Biochemist: The target is a DUF3010 domain-containing protein from Gammaproteobacteria.

Target sequence: MKICAVELRSNEAVICLLTKSNGLFDLPECRAQKFIMQDSMDNEQMRNFQQTFKKLLDDYQIDRVVIRTRETRGKFAGSAIGFKLEAAIQLIDGVEVDFITSQEIKQKLKRNPLAIEFRATGLRQFQEAAFMTGYAYLGK

Starting nanobody, numbered sequentially: QVQLVESGGGLVQAGGSLRLSCAASGSISSNSARGWYRQAPGKQRELVAAIDSNGLRFYADSVKGRFTLSRDNAKNTVYLQMNSLKPEDTAVYYCNVRGAGSYWGQGTQVTVSS

Backbone model:
């Protein structure tokens, strides 16, 4: 299974590609690290985001997108732009999208700690949440 | 308290094989992850291979297809089978346990001559 894990924050979709097959975990090389929305009120920019995201999924033969959920209310609610990007991803034809909560991620990583230090992944620091999302999703 | 003892290092010619062992003494939680790191002189310590408590394995790109990590839970031991060794594999190899705590062995030297 090859997944694209996504953390939506501010005006960005931060991504991390992960694979799991026959008990092997791997991080496929990927030049794309995040997608930035400049103006979510611009219909063409929203379409371009969706089309660019779809092209990534196709180019890397992604089986599933996994999105870390965010609160809709309160002090720590996710950004409105982030929810618009989430919806754009969900509406991509032919893609399966799953959600995983921060609580589920925390519980899974507590029961099954990451075997490697994050810095050993070679990922950028801002990708850590997307990576943990994908790692937790692929685990039991 | 957990103590880790690495063994199986030594001198080998390029193309050869070695099998490293890491035996743990004391109690290890079933939720613990196990790994191998290495450090060559003048270089930073790098991950070689790791296995989480569910058996999910990771390998550094430099060792994929050559090294195989396995675990024997009955013996509290992990093994690193190292095949097709290259001079650049020369390093001190450390095993590690991660989970309720982080524990390191004292290391075993692997030297690959050309």
């Amino acid at each position: 299974m090859k997944i694209c894990a996504v953390e939506l924050r501010s005006n960005e979709a931060v991504i991390c590609l992960l694979t799991k097959s026959n008990g092997l975990f791997d991080l496929p090389e990927c030049r794309a690290q995040k997608f930035i929305m400049q103006d979510s009120m611009d219909n063409e920019q929203m379409r371009n985001f969706q089309q660019t995201f779809k092209k990534l999924l196709d180019d890397y033969q992604i089986d599933r997108v996994v999105i870390r959920t965010r609160e809709t209310r309160g002090k720590f609610a996710g950004s409105a732009i982030g929810f618009k990007l989430e919806a754009a991803i969900q509406l991509i034809d032919g893609v399966e999208v799953d959600f995983i909560t921060s609580q589920e991620i925390k519980q899974k990583l507590k029961r099954n700690p990451l075997a490697i230090e994050f810095r050993a992944t070679g990922l950028r620091q801002f990708q850590e949440a997307a990576f943990m999302t994908g790692y937790a999703y692929l685990g039991k | 308290q957990v103590q880790l003892v690495e063994s199986g290092g030594g001198l080998v010619q390029a193309g050869g094989s070695l099998r490293l062992s890491c035996a743990a003494s004391g109690s290890i939680s079933s939720n613990s992850a196990r790994g191998w790191y290495r450090q060559a002189p003048g270089k930073q310590r790098e991950l070689v291979a790791a296995i989480d408590s569910n058996g999910l394995r990771f390998y550094a790109d430099s060792v994929k297809g050559r090294f195989t990590l396995s675990r024997d839970n009955a013996k509290n031991t992990v093994y690193l089978q190292m095949n097709s060794l290259k001079p650049e594999d020369t390093a001190v190899y450390y095993c590690n346990v991660r989970g309720a705590g982080s524990y390191w062995g004292q290391g075993t030297q692997v030297t690959v001559s050309s």

Structural biologist: Every structure and binding change here is a computational prediction rather than an observation.

Biochemist: What does F58E do in the binder's CDR2?

Structural biologist: Predicted affinity falls sharply. F58 rests against the target's F25, L27 and I116, and with glutamate the model cannot place the binder reliably. A charge probably suits this hydrophobic patch poorly.

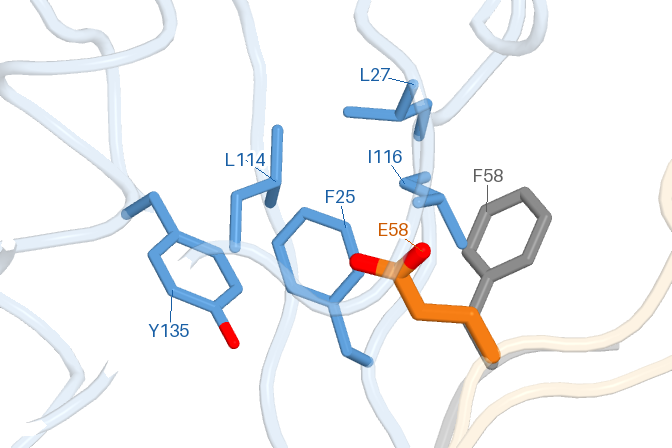
F58E on the parent's pose near target F25, L27 and I116, with the old side chain gray, the new one orange and target residues blue. The close-ups each come from a single predicted structure, whose polar contacts are dashed; some don't hold up in repeat predictions, and the text doesn't count them.

Biochemist: And D52L, also in CDR2?

Structural biologist: It is expected to reduce affinity greatly, and the pose becomes uncertain. D52 hydrogen-bonds to the target's N112 and Y135, which leucine's side chain cannot do.

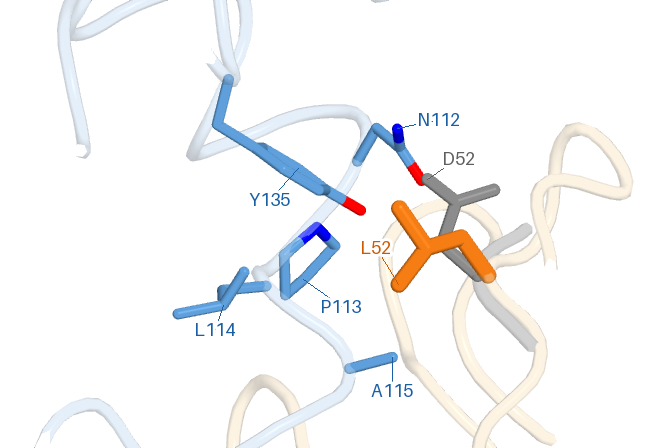
D52L overlaid on the parent's pose, beside target N112 and Y135.

Biochemist: How about N31M in CDR1 with R98H in CDR3?

Structural biologist: The pair scores far below the parent, with no dependable pose. N31 only grazes the target, whereas R98 hydrogen-bonds to the backbone of target L114 and leans on E117. Histidine may lack the reach, though either mutation could be responsible.

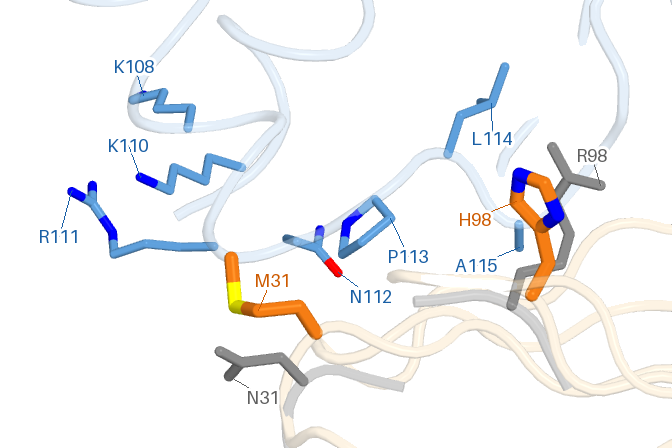
R98H and N31M on the parent's pose, near target R111, P113 and L114.

Biochemist: What about A50T and S53Y in CDR2?

Structural biologist: The predicted effect is strongly negative, and the binder's placement is doubtful. A50 sits against target A115, and S53 hydrogen-bonds to target N112 through both backbone and side chain. Either larger residue might crowd this close fit.

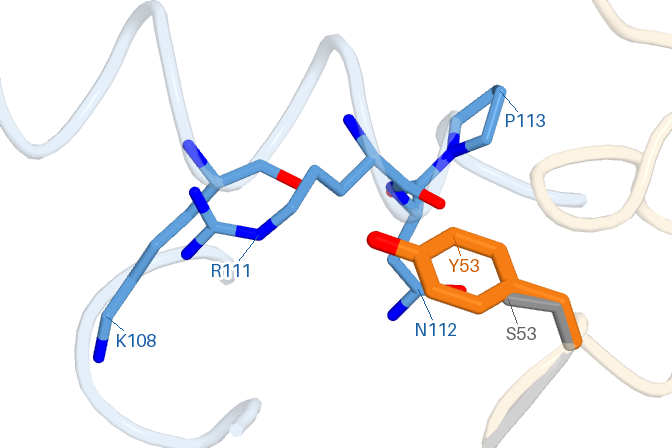
S53Y superimposed on the parent's pose, by target R111, N112 and P113.

Biochemist: What happens with D52E plus R57S?

Structural biologist: Predicted affinity falls. The pose shifts, and E52 bonds to the backbone of target A115 and I116 instead of to N112 and Y135. S57 loses arginine's backbone pairing with target G23 and F25, and the salt bridge from binder R45 to target E117 disappears. The new bonds apparently don't compensate.

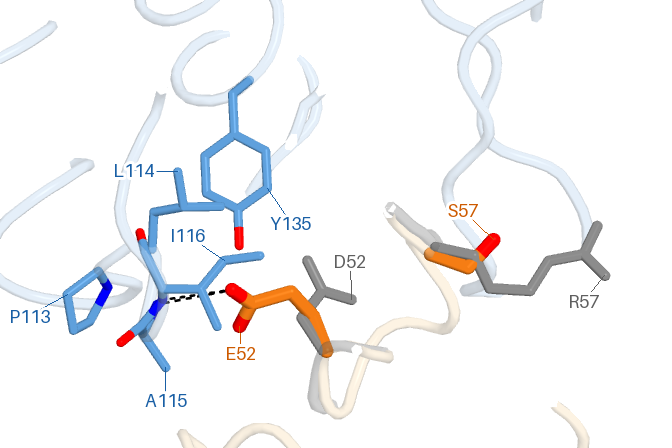
D52E and R57S near target A115, I116 and Y135, with the parent laid onto the new pose.

Biochemist: And R57M alone?

Structural biologist: It scores level with the parent, so we keep R57. Methionine gives up a hydrogen bond to target N22's backbone and contact with L24, but retains the main-chain pairing with G23 and F25. That suggests arginine's side chain is dispensable.

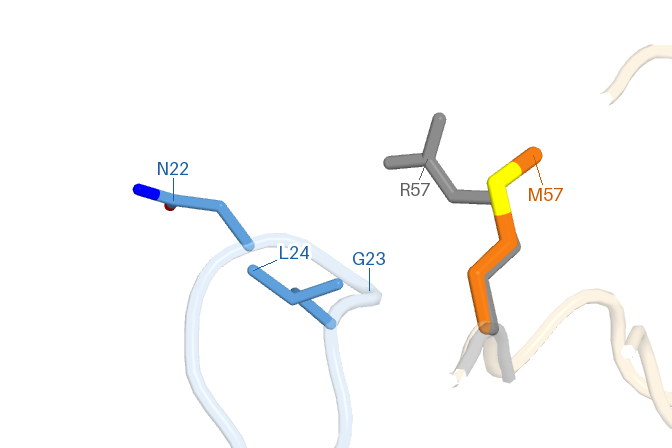
R57M beside target N22, G23 and L24.

Biochemist: What does R98K give?

Structural biologist: It is predicted to destabilize the complex severely, leaving no trustworthy pose. Lysine keeps the charge, so the bond to target L114's backbone and the contact with E117 may depend on arginine's longer reach and flat guanidinium group.

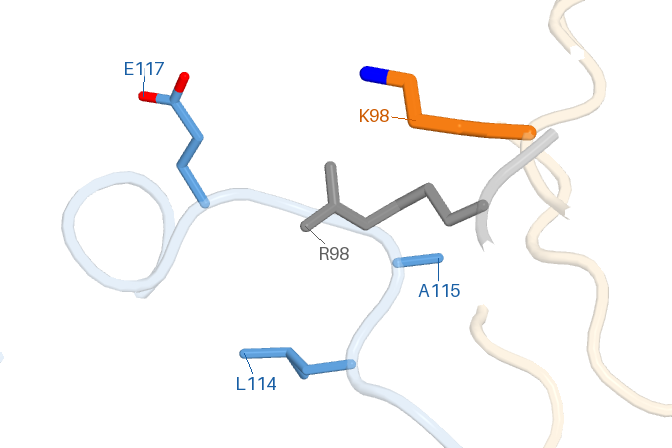
R98K near target L114, A115 and E117.

Biochemist: How do N54D and L56N fare in CDR2?

Structural biologist: Together they are expected to enhance affinity, and this design becomes the parent. D54 keeps its contact with target K140 and adds a hydrogen bond to N112. N56 trades some of leucine's packing for a hydrogen bond to target K20, while binder F58 gains contact with target A115 and Y135. Polar groups plausibly suit this lysine-flanked area, but I can't divide the credit.

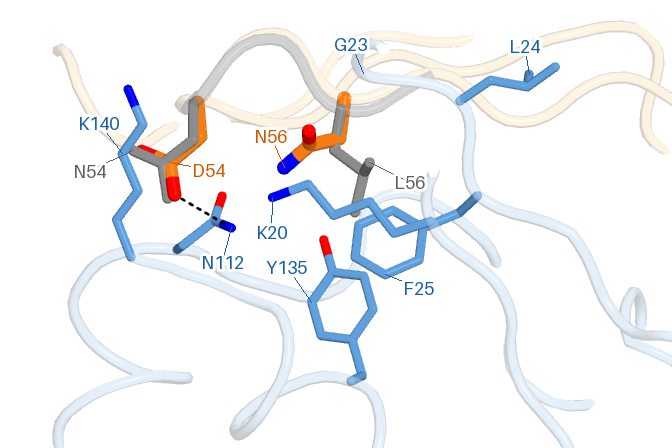
L56N and N54D among target K20, F25, N112 and K140.

Biochemist: What about A50N with F58M?

Structural biologist: Predicted affinity drops steeply, and the model finds no convincing pose. Asparagine puts a larger, polar group against target A115, and methionine replaces a ring that touches target F25, A115, I116 and Y135. Either could spoil the packing.

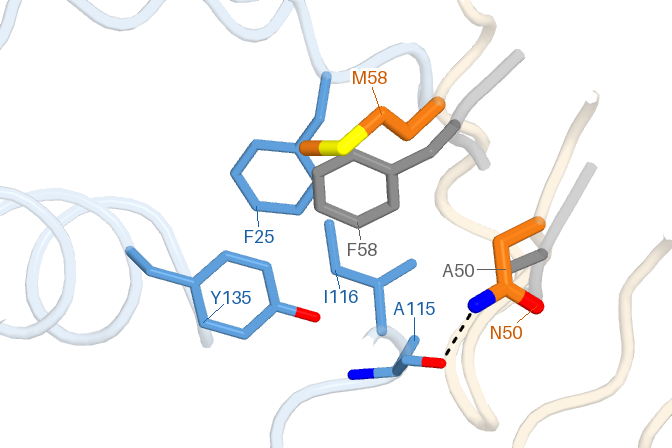
F58M and A50N near target F25, A115, I116 and Y135.

Biochemist: And I51M with F58I?

Structural biologist: That design scores below the parent. Binder residue 51 only brushes target A115 either way, but I58 keeps just I116 of the ring's partners. The binder's framework residues Y37 and R45 also lose hold of target E117. Isoleucine may cover too little of the patch, though its effect isn't isolated.

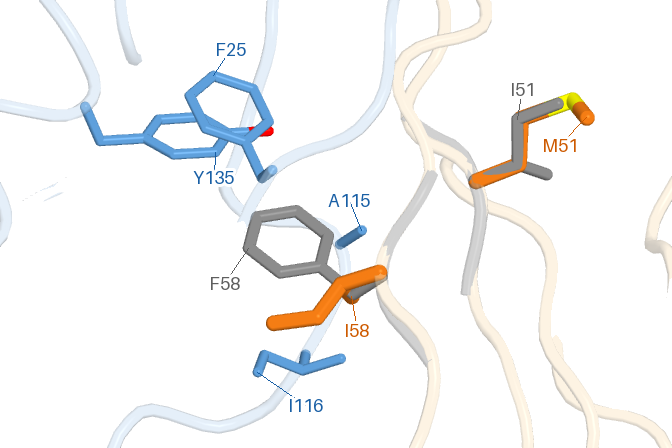
F58I and I51M by target F25, A115, I116 and Y135.

Biochemist: What does D52N do?

Structural biologist: The predicted effect is heavily negative, with an unreliable pose. Asparagine is about aspartate's size, but drops the charge and swaps an acceptor for a donor. The bonds to target N112 and Y135 seem to need the carboxylate.

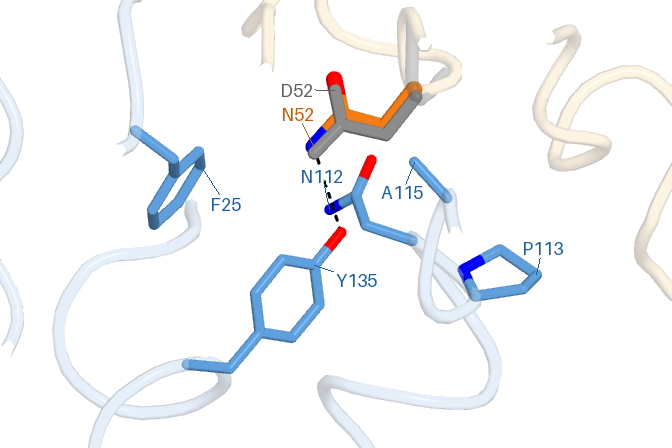
D52N beside target N112 and Y135.

Biochemist: How about D54W with R57T?

Structural biologist: They are expected to reduce affinity substantially, and the pose is unresolved. Tryptophan replaces the carboxylate that bonds to target N112 with a bulky ring, while branched threonine might disturb the backbone pairing with target G23 and F25. The two effects can't be separated.

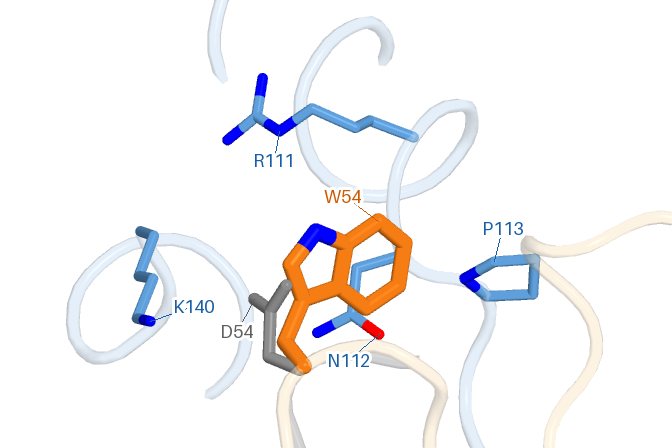
D54W on the parent's pose, near target R111, N112 and K140.

Biochemist: And R34M in CDR1 with Y59F in CDR2?

Structural biologist: Predicted affinity rises, so both mutations carry forward. Binder residue 34 has no lasting target contact before or after, and F59 lies against target L24 just as tyrosine does. The contacts don't explain the gain.

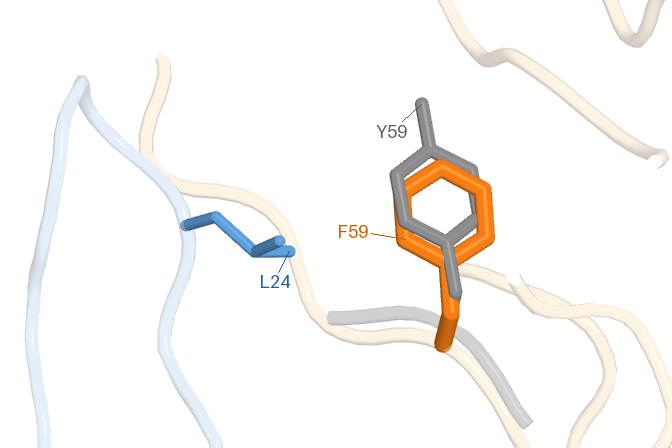
Y59F next to target L24.

Biochemist: What comes of A50V and G55A?

Structural biologist: The design scores far below the parent. V50 still meets target A115, and residue 55 still skims target G23. Binder N31 and F58 pick up contacts, but S53 loses its backbone bond to target N112, L47 leaves target A120, and F58 leaves A115. Added bulk at either position may unseat the loop.

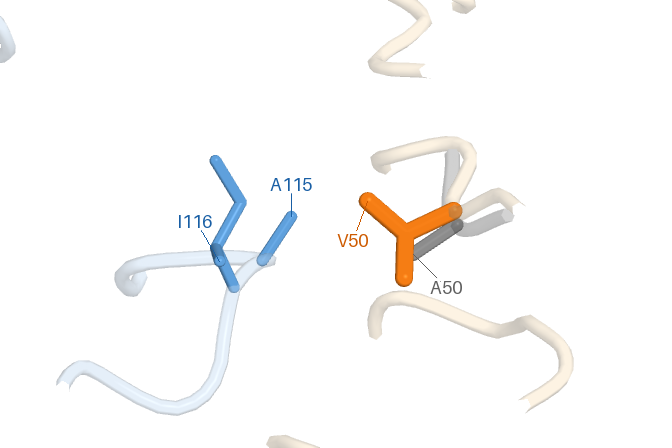
A50V beside target A115 and I116.

Biochemist: What about R57F?

Structural biologist: It is predicted to stabilize the complex, making this the new parent. The main-chain bonds to target G23 and F25 persist, and binder D54 gains packing against target K140 relative to the parent. The ring makes no steady contact of its own, so the benefit may be indirect.

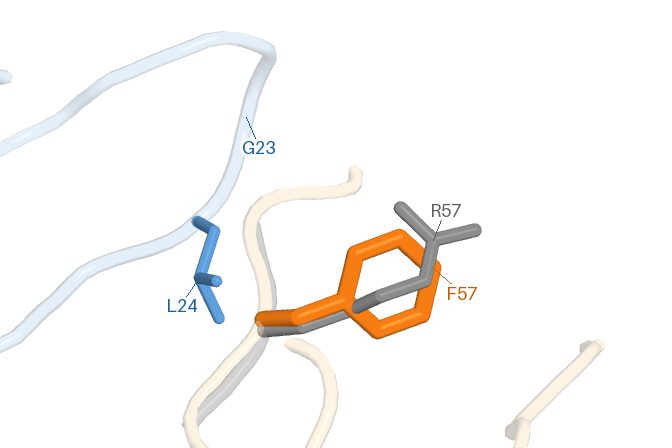
R57F near target G23 and L24.

Biochemist: And F57V with R98S?

Structural biologist: Predicted affinity falls a long way. V57 preserves the backbone pairing, but S98 hardly reaches target A115, whereas arginine bonds to L114 and lies along A115, I116 and E117. Binder Y37 and R45 lose target E117 too. That points toward R98S without isolating it.

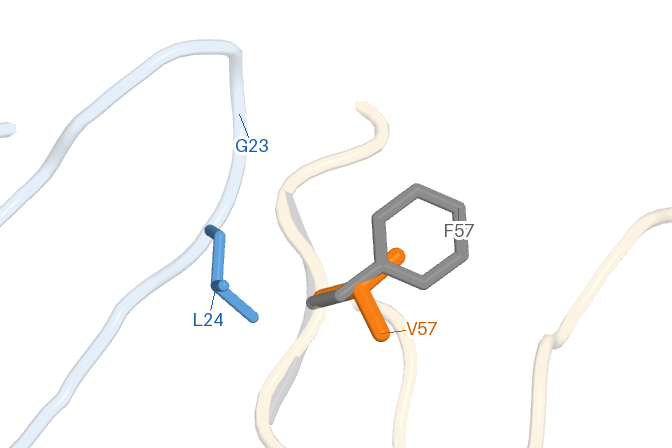
F57V beside target G23 and L24.

Biochemist: What does R98V do alone?

Structural biologist: It is expected to reduce affinity drastically, and no pose is well supported. Valine is short and has no side-chain donor for target L114's backbone, which fits a need for arginine's length and hydrogen bonding.

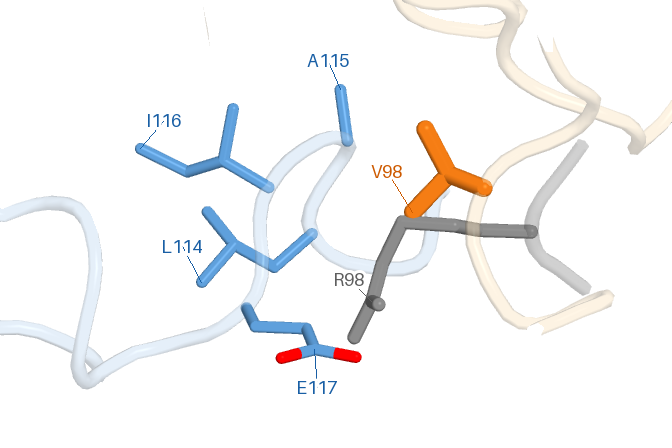
R98V near target L114, A115, I116 and E117.

Biochemist: And F58W?

Structural biologist: The predicted effect is strongly negative, with the binder's position in doubt. F58 nestles among target F25, L114, A115, I116 and Y135. Tryptophan is also aromatic, but is probably too large for that space.

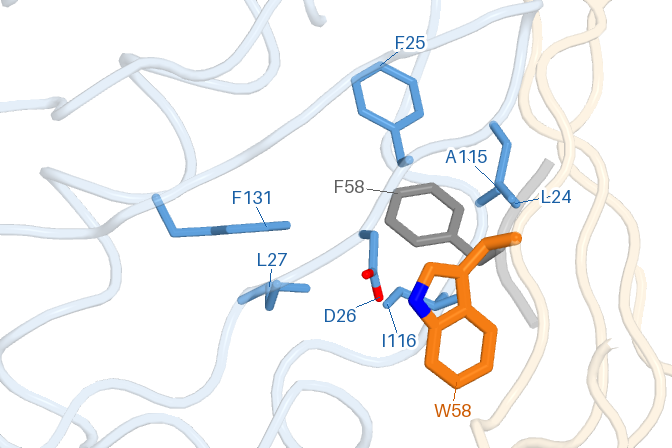
F58W laid onto the parent's pose, near target F25, A115 and I116.

Biochemist: Which design is best overall?

Structural biologist: The one carrying R34M, N54D, L56N, R57F and Y59F. It scores far above the start and has a confidently predicted interface, where D54 also forms a salt bridge with target R111.

Final sequence: QVQLVESGGGLVQAGGSLRLSCAASGSISSNSAMGWYRQAPGKQRELVAAIDSDGNFFFADSVKGRFTLSRDNAKNTVYLQMNSLKPEDTAVYYCNVRGAGSYWGQGTQVTVSS

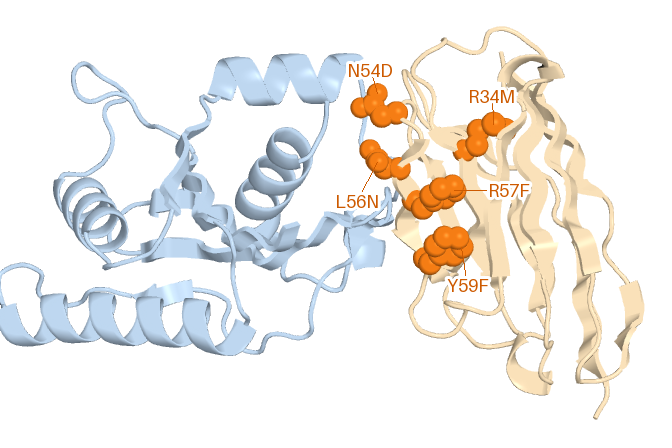
The final complex, with the target pale blue, the binder pale orange and side chains that differ from the start as orange spheres.

Biochemist: So what does this target want from a binder?

Structural biologist: The predictions favor a close fit along the target's N112 to E117 loop and around its F25. Three binder residues stand out: D52, offering a short carboxylate to target N112 and Y135; F58, filling the hydrophobic patch between target F25 and I116; and R98, reaching target L114's backbone. Binder Y37 and R45 support them by holding target E117.

Binder residue 57 should keep its backbone pairing with target G23 and F25, and phenylalanine scores best there. Polar D54 and N56 are favored as a pair, as are M34 and F59. Small residues at binder positions 50, 53 and 55 look safest, although that evidence comes only from paired mutations. Above all, the predictions argue against replacing D52, F58 or R98, even with near relatives such as asparagine, tryptophan and lysine, respectively.